A tyrosine on one of the target's helices marked one end of this site, where a helical surface lay beside an exposed β-strand edge. The target was a bacterial acyl-CoA thioesterase of the YbgC/FadM family, and the binder was an 85-residue minibinder. All structures and binding effects described here were inferred by computation, and none was observed in an experiment.

Target sequence: MLAYCWPVRVYYEDTDHGGVVYYANYLKFMERCRTEFLRARGFEQNQLIEQHDLIFAVRRVEVDYLTFATFNEQLLVTALVKQASKVRMLFEQKIYRISHAAAYLSGGFVDTEAVEAEAPLLCQAKISVVSLSASRFRPQRMPNIFFEELMCEC

Starting design: QLRLDAADFTAALAAFIKRITFEEDEEDPGTYSVRIEFGGSGDEEFTLDDFLEAFELLGQFFEALKLAIKRVVMEVDDDDDDDDD

Predicted complex (target, then binder):
């Protein structure tokens, strides 16, 4: 199964005094991956606001912390749209520890079975996102063109 | 004069958090699942930045108390989502 991926190196700023990534920072890594997924599909979020009065807001996060990440590890974050309507997206996101540097993986679509064969899973999440009017902060349907492109399996 | 007290900190968190619940994992004693319900009265929006701000503070608190967290569920308590087709 293909999921969009984004590499992340753990820096000291991501960690506590013991060099362990703060619980909340895994969600920041996942957000970067969702942002880059949308960009890869042709959606610049500032342009969605300006041209379509559209933003995306998180409504629910479920995250399982299986094991922790530490300073200087190379991580691979994935994002897969499991379900979508014109007003909601359900993302499945996972974070793996990989032994190769980001130069081996530069972002893009990856076979998750191949990743899991060689890299331990650190964290997994389900993240529910709704589309809203940026000016009124009320639910607003995505235009059909955007929804169709978002769901394209390139 | 700069002063921070527990009441001001608690009031800031209360603006975002409606309820927080801890459950110890039956299969892995000493680890916890946490449910955090966010909400405010009225039509205020709630975004990822709001989740992150609250969870950054709570997460640091969990780590200072040496709580091992295995699962977190965070949700906006919003009754209008089902009515807005």
């Amino acid at each position: 199964m293909l999921a969009y991926c984004w590499p992340v190196r753990v820096y000291y700023e991501d960690t506590d005094h013991g060099g362990v990534v703060y619980y909340a920072n895994y969600l920041k890594f996942m957000e970067r991956c969702r942002t880059e997924f949308l960009r890869a599909r042709g959606f610049e979020q500032n342009q969605l606001i300006e041209q379509h009065d559209l933003i995306f807001a998180v409504r629910r996060v479920e995250v399982d912390y299986l094991t922790f990440a530490t300073f200087n590890e190379q991580l691979l974050v994935t994002a897969l749209v499991k379900q979508a309507s014109k007003v909601r997206m359900l993302f499945e996101q996972k974070i793996y520890r990989i032994s190769h540097a980001a130069a081996y993986l530069s972002g893009g679509f990856v076979d998750t079975e191949a990743v899991e064969a060689e890299a331990p899973l650190l964290c997994q999440a389900k993240i529910s996102v709704v589309s809203l009017s940026a000016s009124r902060f009320r639910p607003q349907r995505m235009p059909n063109i955007f929804f169709e492109e978002l769901m394209c399996e390139c | 004069q700069l002063r921070l007290d527990a009441a001001d900190f608690t009031a800031a968190l209360a603006a975002f958090i409606k309820r927080i619940t801890f459950e110890e994992d039956e299969e892995d004693p000493g680890t916890y699942s946490v449910r955090i319900e966010f909400g405010g009265s009225g039509d205020e929006e709630f975004t990822l930045d709001d989740f992150l701000e609250a969870f950054e503070l709570l997460g640091q608190f969990f780590e200072a108390l040496k709580l091992a967290i295995k699962r977190v569920v965070m949700e906006v308590d919003d009754d209008d989502d089902d009515d807005d087709d």

That tyrosine was Tyr23. In the starting model, the binder's second helix lay against it and against target Ala24, Leu27 and Lys28, while the binder's third strand paired with the target's backbone from Arg59 to Tyr65. Each candidate was made from, and compared with, the baseline, meaning the best design up to that point.

## Candidate 1: Phe51Ala

When Phe51Ala was introduced, the predicted complex was weaker. On the binder's second helix, the phenyl ring had rested against target Val58 and Arg59, whereas alanine made no lasting contact. Binder Thr47 and Leu48 picked up contacts nearby, but these apparently did not make up for the missing ring.

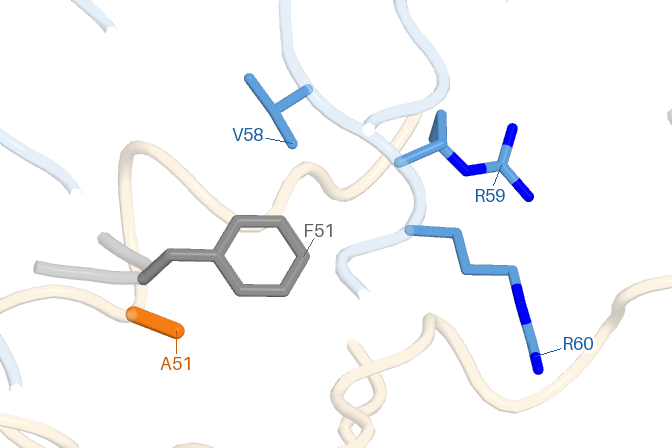
Phe51Ala beside target Val58, Arg59 and Arg60, with the old side chain gray, the new one orange and target residues blue. Throughout, dashed lines are the polar contacts of just the one model drawn; a bond that most other predictions lack is treated as absent in the text.

## Candidate 2: Glu45Asp, Leu67Val, Val72Ala, Val73Thr

Here Glu45Asp, Leu67Val, Val72Ala and Val73Thr together lowered predicted binding sharply, and no reliable complex emerged. In the baseline, binder Glu45 had touched target Phe137, and Leu67 had made a backbone hydrogen bond to Tyr23. On the binder's pairing strand, Val72 had lain against target Val63 and Tyr65, and Val73 against Glu62. Both alanine and threonine offer less nonpolar surface than valine, but no single edit could be blamed.

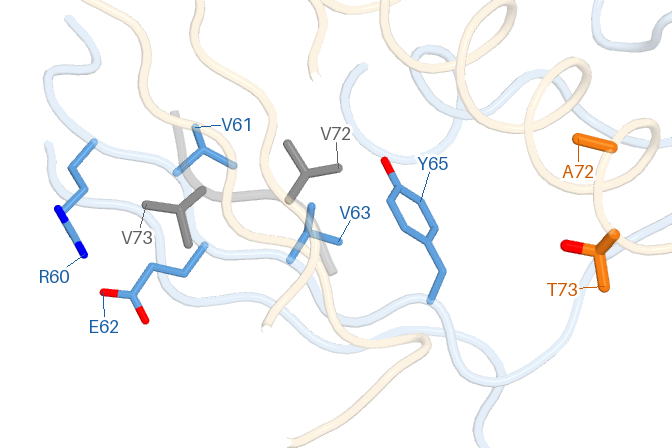
Val72Ala and Val73Thr overlaid on the baseline pose, with target Arg60 to Val63 and Tyr65.

## Candidate 3: Ile69Tyr

What Ile69Tyr produced was much weaker predicted binding, with no dependable placement of the binder. Ile69, in the loop before the pairing strand, had leaned on target Tyr23 and hydrogen-bonded to it through the backbone. A long, flat ring may have fitted poorly where a compact aliphatic side chain had sat.

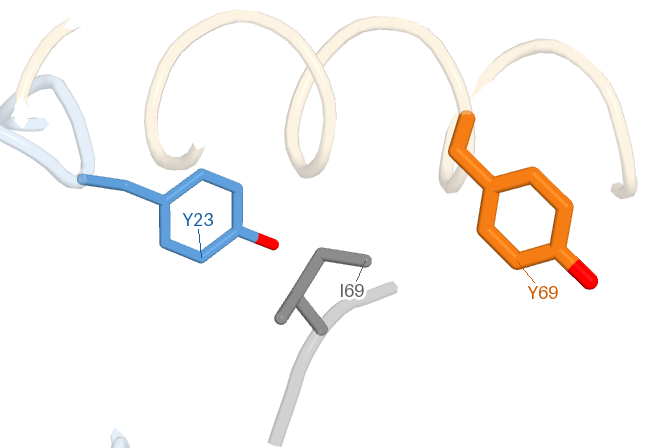
Ile69Tyr overlaid on the baseline pose, next to target Tyr23.

## Candidate 4: Leu48Phe, Phe55Met, Val73Thr, Asp78Glu

When Leu48Phe, Phe55Met, Val73Thr and Asp78Glu were introduced, the predicted complex was far weaker and its geometry uncertain. On the binder's helix, Leu48 had met target Glu31 and Val58, and Phe55 had covered Tyr23, Ala24, Leu27 and Tyr65. Binder Val73 had touched target Glu62, and Asp78 had formed a salt bridge with Arg59. Glutamate preserved that charge, so reshaping the nonpolar contacts was a plausible, though untested, cause.

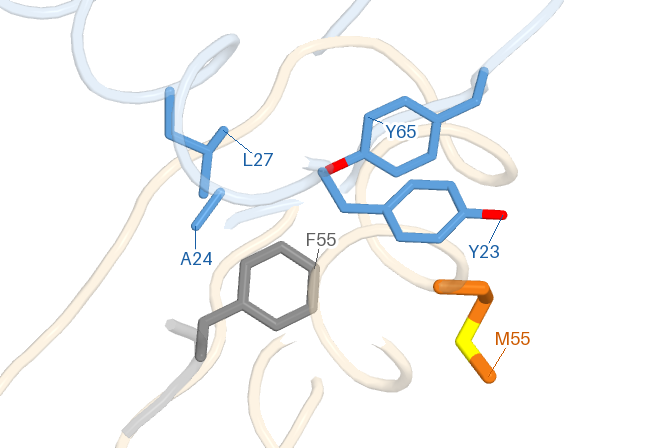
Phe55Met overlaid on the baseline pose, among target Tyr23, Ala24, Leu27 and Tyr65.

## Candidate 5: Glu45Tyr, Ile69Val, Val73Ala, Val76Asp

Here Glu45Tyr, Ile69Val, Val73Ala and Val76Asp greatly lowered predicted binding, leaving no credible model of the complex. The original residues had contacted target Phe137, Tyr23, Glu62 and Arg59, respectively. Aspartate might seem a natural partner for Arg59, but both it and alanine favor β-strands less than valine does, which may have loosened the binder's pairing strand.

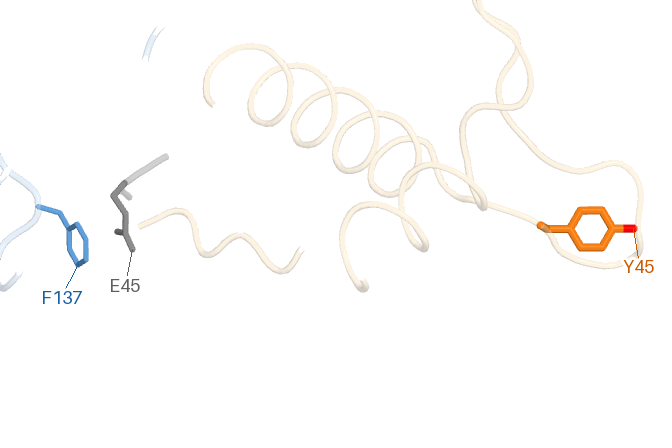
Glu45Tyr overlaid on the baseline pose, beside target Phe137.

## Candidate 6: Leu48Asn

What Leu48Asn produced was tighter predicted binding. Leucine, on the binder's second helix, had pressed against target Glu31 and Val58. Asparagine stayed against Val58, reached Ala57, and hydrogen-bonded to the backbone of target Phe56 and Val58. Its amide probably satisfied exposed backbone groups in a way that a hydrocarbon could not.

Binder Phe51 and Phe55 also gained contact with target Val61, although Phe55 and Leu67 lost their contacts with Tyr23. The design carrying Asn48 became the baseline.

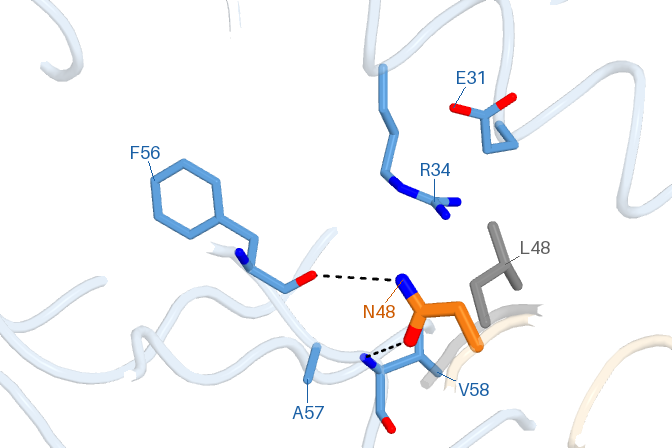
Leu48Asn with target Glu31, Arg34, Phe56, Ala57 and Val58.

## Candidate 7: Val76Leu

When Val76Leu was introduced, the modelled complex was weaker. Leucine preserved the backbone hydrogen bond to target Arg59 but lost valine's packing against that residue. Binder Leu52 also came away from target Ala24, and Val72 from the side chain of Val63, suggesting that the longer residue shifted the fit along the interface.

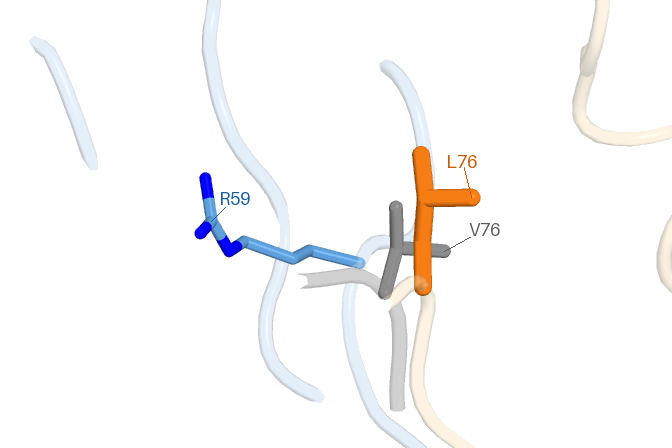
Val76Leu next to target Arg59.

## Candidate 8: Phe55Val

Here Phe55Val lowered predicted binding substantially. From the binder's helix, the ring had bridged target Ala24 and Leu27 on the helical side and Val61 and Val63 on the strand. Valine reached only the helical side, and binder Leu52 lost contact with Ala24. In this setting, the smaller side chain probably left a nonpolar hollow underfilled.

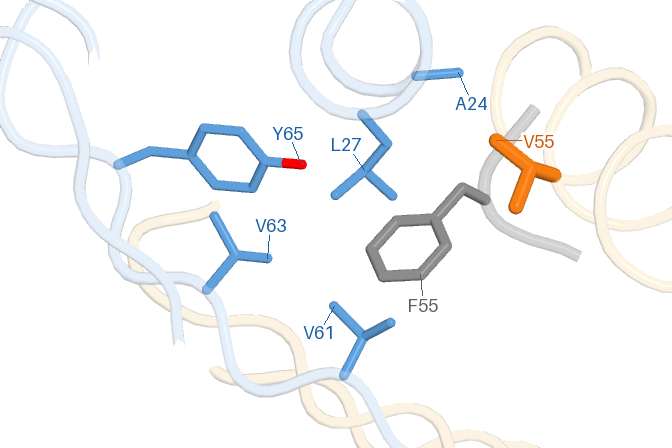
Phe55Val among target Ala24, Leu27, Val61, Val63 and Tyr65.

## Candidate 9: Phe55Val, Val72Ile, Glu75Lys, Asp84Asn

What Phe55Val, Val72Ile, Glu75Lys and Asp84Asn produced was far weaker predicted binding. Binder Val55 again fell short of the target strand. Ile72 kept its backbone bond to target Val63 but turned its packing toward Tyr65, and position 84 had no stable contact before or after. Lys75 replaced a salt bridge to target Arg60 with a nearby like charge. That was probably unfavorable, but Phe55Val alone had already caused a large drop.

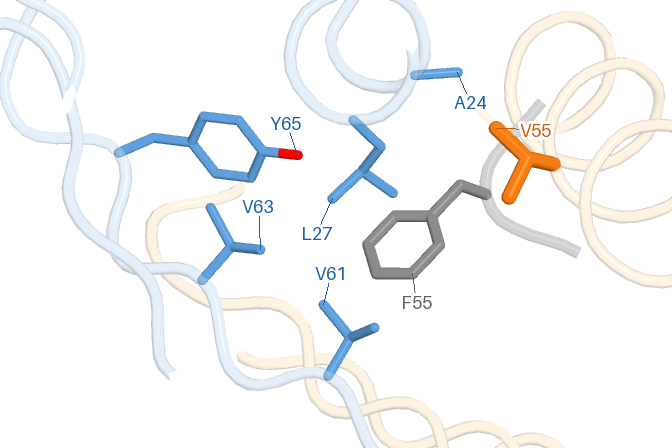
Phe55Val in this candidate, with target Ala24, Leu27, Val61, Val63 and Tyr65.

## Candidate 10: Met74Leu

When Met74Leu was introduced, the predicted complex was weaker. Both residues made the same backbone hydrogen bond from the binder's pairing strand to target Val61, so the contacts did not explain the loss. Methionine's flexible, unbranched chain may simply have been easier to accommodate.

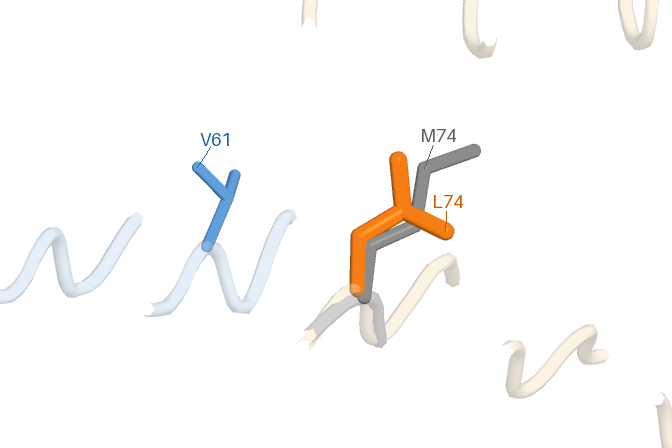
Met74Leu opposite target Val61.

## Candidate 11: Ile69Lys

Here Ile69Lys lowered predicted binding steeply, and the binder could not be placed with confidence. In this baseline, Ile69 had nestled against target Tyr23 and Tyr65. Lysine brought length and charge to that aromatic corner. With tyrosine also poorly tolerated, the position seemed to depend on isoleucine's shape and nonpolar character.

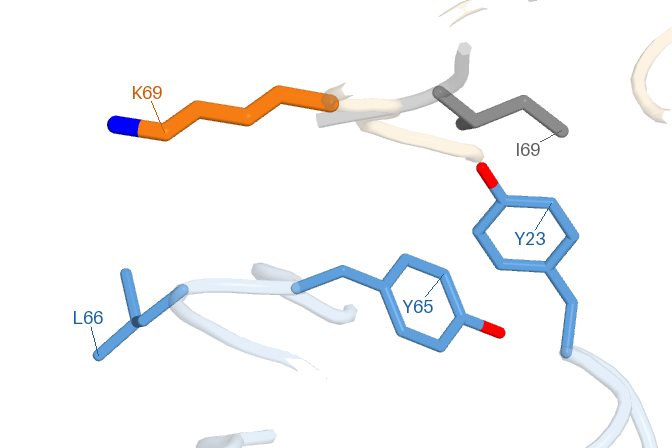
Ile69Lys overlaid on the baseline pose, near target Tyr23, Tyr65 and Leu66.

## Candidate 12: Glu45Val, Leu52Tyr, Leu67Asp, Val76Tyr

What Glu45Val, Leu52Tyr, Leu67Asp and Val76Tyr produced was much weaker predicted binding, without a trustworthy pose. Binder Glu45 had contacted target Phe137, while Leu67 had only grazed Tyr23. The new tyrosines replaced smaller residues, Leu52 against target Ala24 and Lys28 and Val76 against Arg59. Crowding was possible, though the edits could not be separated.

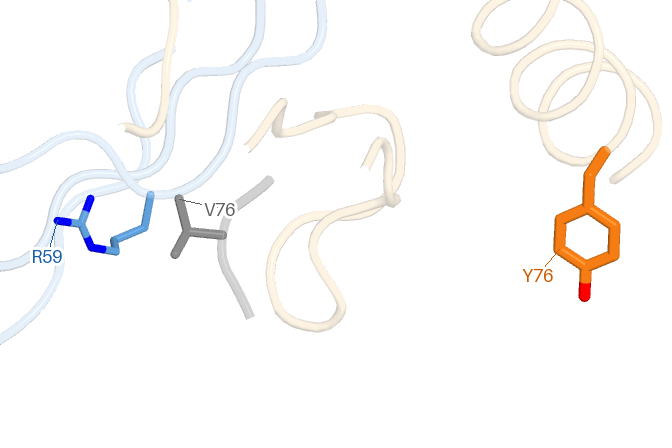
Val76Tyr overlaid on the baseline pose, beside target Arg59.

## Candidate 13: Phe22Leu, Leu52Ile, Phe55Val, Val76Leu

When Phe22Leu, Leu52Ile, Phe55Val and Val76Leu were introduced, the predicted complex was tighter. Binder Val55 gave up the ring's contacts with target Val61 and Val63, but now touched Tyr23 as well as Ala24 and Leu27. Ile52 kept to target Lys28 and let go of Ala24. This time Leu76 did pack against target Arg59, and binder Met74 settled against Val61, although Asn48 lost its hydrogen bond to Val58. Position 22, in the binder's first strand, had no lasting target contact in either form.

Phe55Val and Val76Leu had each been unfavorable alone, so their effects evidently depended on the accompanying edits. Repacking within the binder may have let the helix and strand seat differently, but no one edit could take the credit. All four were carried into the new baseline.

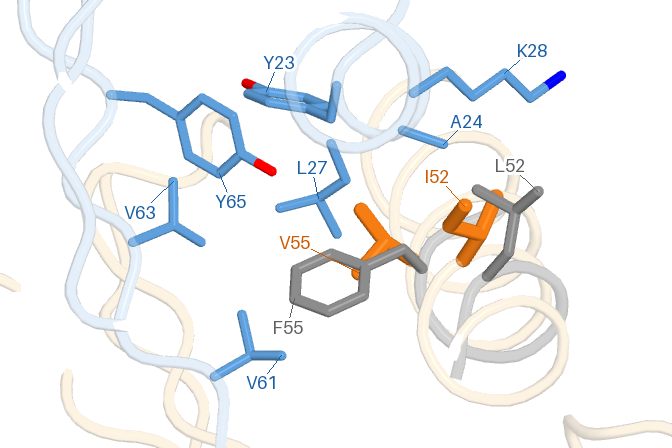
Phe55Val and Leu52Ile with target Tyr23, Ala24, Leu27, Lys28, Val61, Val63 and Tyr65.

## Candidate 14: Leu76Ala

Here Leu76Ala lowered predicted binding by a wide margin. Alanine retained both the backbone bond and the packing with target Arg59, so the contacts gave no explanation. It may have buried too little surface or supported the binder's strand less well than valine or leucine.

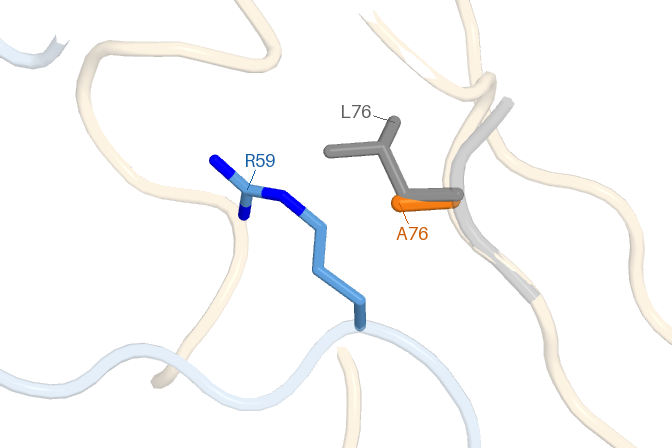
Leu76Ala next to target Arg59.

## Candidate 15: Gly42Pro, Phe51Gln, Glu56Leu, Asp85Gln

What Gly42Pro, Phe51Gln, Glu56Leu and Asp85Gln produced was far weaker predicted binding. Binder Gln51 kept contact with target Val58 but lost the ring's reach to Arg59 and Val61. Leu56 could not form glutamate's salt bridge with target Lys28 and only brushed Ala24. Binder positions 42 and 85 had been marginal contacts to begin with. The helix edits therefore seemed the likelier causes, consistent with the earlier cost of removing Phe51.

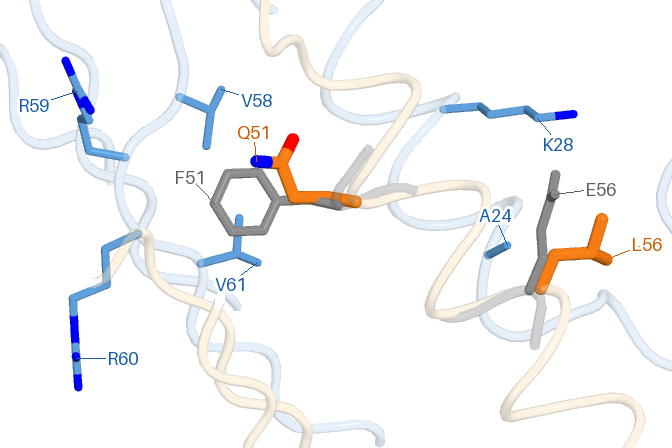
Phe51Gln and Glu56Leu with target Ala24, Lys28 and Val58 to Val61.

## Candidate 16: Asp43Asn, Ile69Val, Met74Ile, Asp85Asn

When Asp43Asn, Ile69Val, Met74Ile and Asp85Asn were introduced, the modelled complex was much weaker. Neutralizing binder Asp43 removed its salt bridge with target Arg138, and Asn85 lost faint contacts with Val87 and Arg141. Binder Val69 held on to target Tyr23 but no longer reached Tyr65, while Ile74 kept only the backbone bond to Val61. These chemically modest edits each removed something, and their costs may have added up.

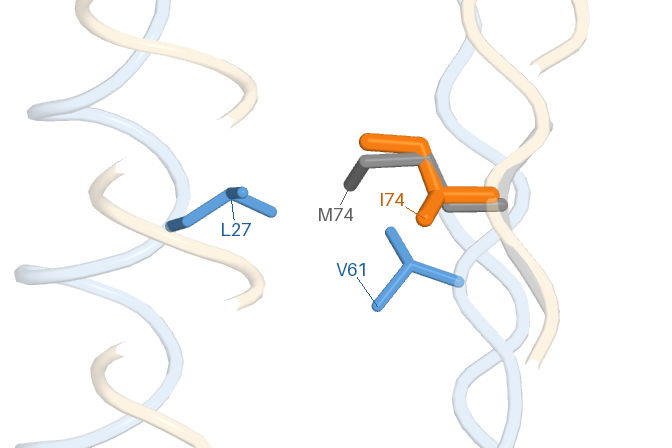
Met74Ile with target Leu27 and Val61.

## Candidate 17: Val72Met

Here Val72Met lowered predicted binding drastically, and no convincing complex was found. Binder Val72 had paired with the backbone of target Val63 and packed against its side chain. Methionine, longer and lacking valine's strand-favoring branch, may have disturbed that close fit.

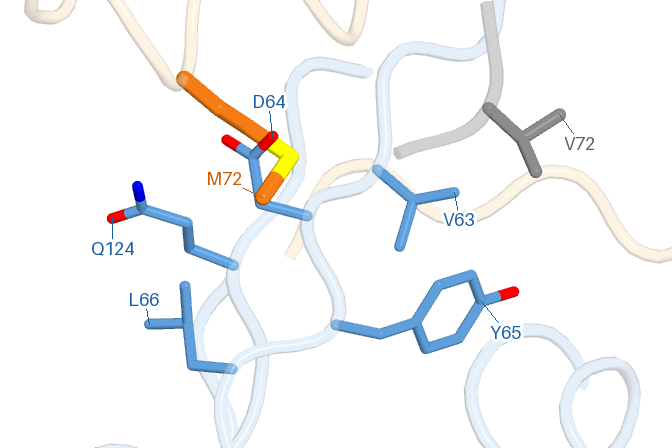
Val72Met overlaid on the baseline pose, near target Val63 to Leu66 and Gln124.

## The best design and the target's preferences

Candidate 13 was the best design overall, carrying Phe22Leu, Leu48Asn, Leu52Ile, Phe55Val and Val76Leu. Its interface was modelled with confidence, and its predicted binding was far better than that of the starting design.

Final design: QLRLDAADFTAALAAFIKRITLEEDEEDPGTYSVRIEFGGSGDEEFTNDDFIEAVELLGQFFEALKLAIKRVVMELDDDDDDDDD

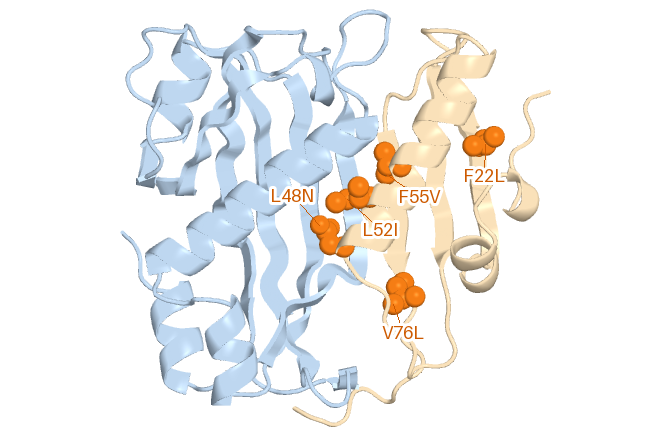
The whole final complex, with the target pale blue, the binder pale orange and the side chains that differ from the start as orange spheres.

The predictions favored a binder that extended the target's β-sheet, with binder positions 70, 72, 74 and 76 pairing with target Tyr65, Val63, Val61 and Arg59. Side chains mattered even where those backbone bonds survived. The preferred residues were valine at 72, methionine at 74, and valine or leucine at 76, depending on the rest of the binder. Just before the strand, isoleucine at 69 suited target Tyr23 and Tyr65.

On the binder's helix, the models favored a hydrogen-bonding asparagine at 48 near the target backbone, and phenylalanine at 51 over target Val58, Arg59 and Val61. Positions 52 and 55 were best treated as a nonpolar pair facing the target's helix, with valine at 55 succeeding only alongside Ile52, Leu22 and Leu76. Binder Asp43, Glu56 and Glu75 complemented target Arg138, Lys28 and Arg60, and binder Arg71 met Glu62 and Asp64, although none of these salt bridges was tested alone.

The predictions argued against losing the ring at binder position 51, placing tyrosine or lysine at 69, lengthening 72, branching 74 or trimming 76 to alanine. Less directly, they discouraged removing or reversing the acidic groups that faced the target's basic residues.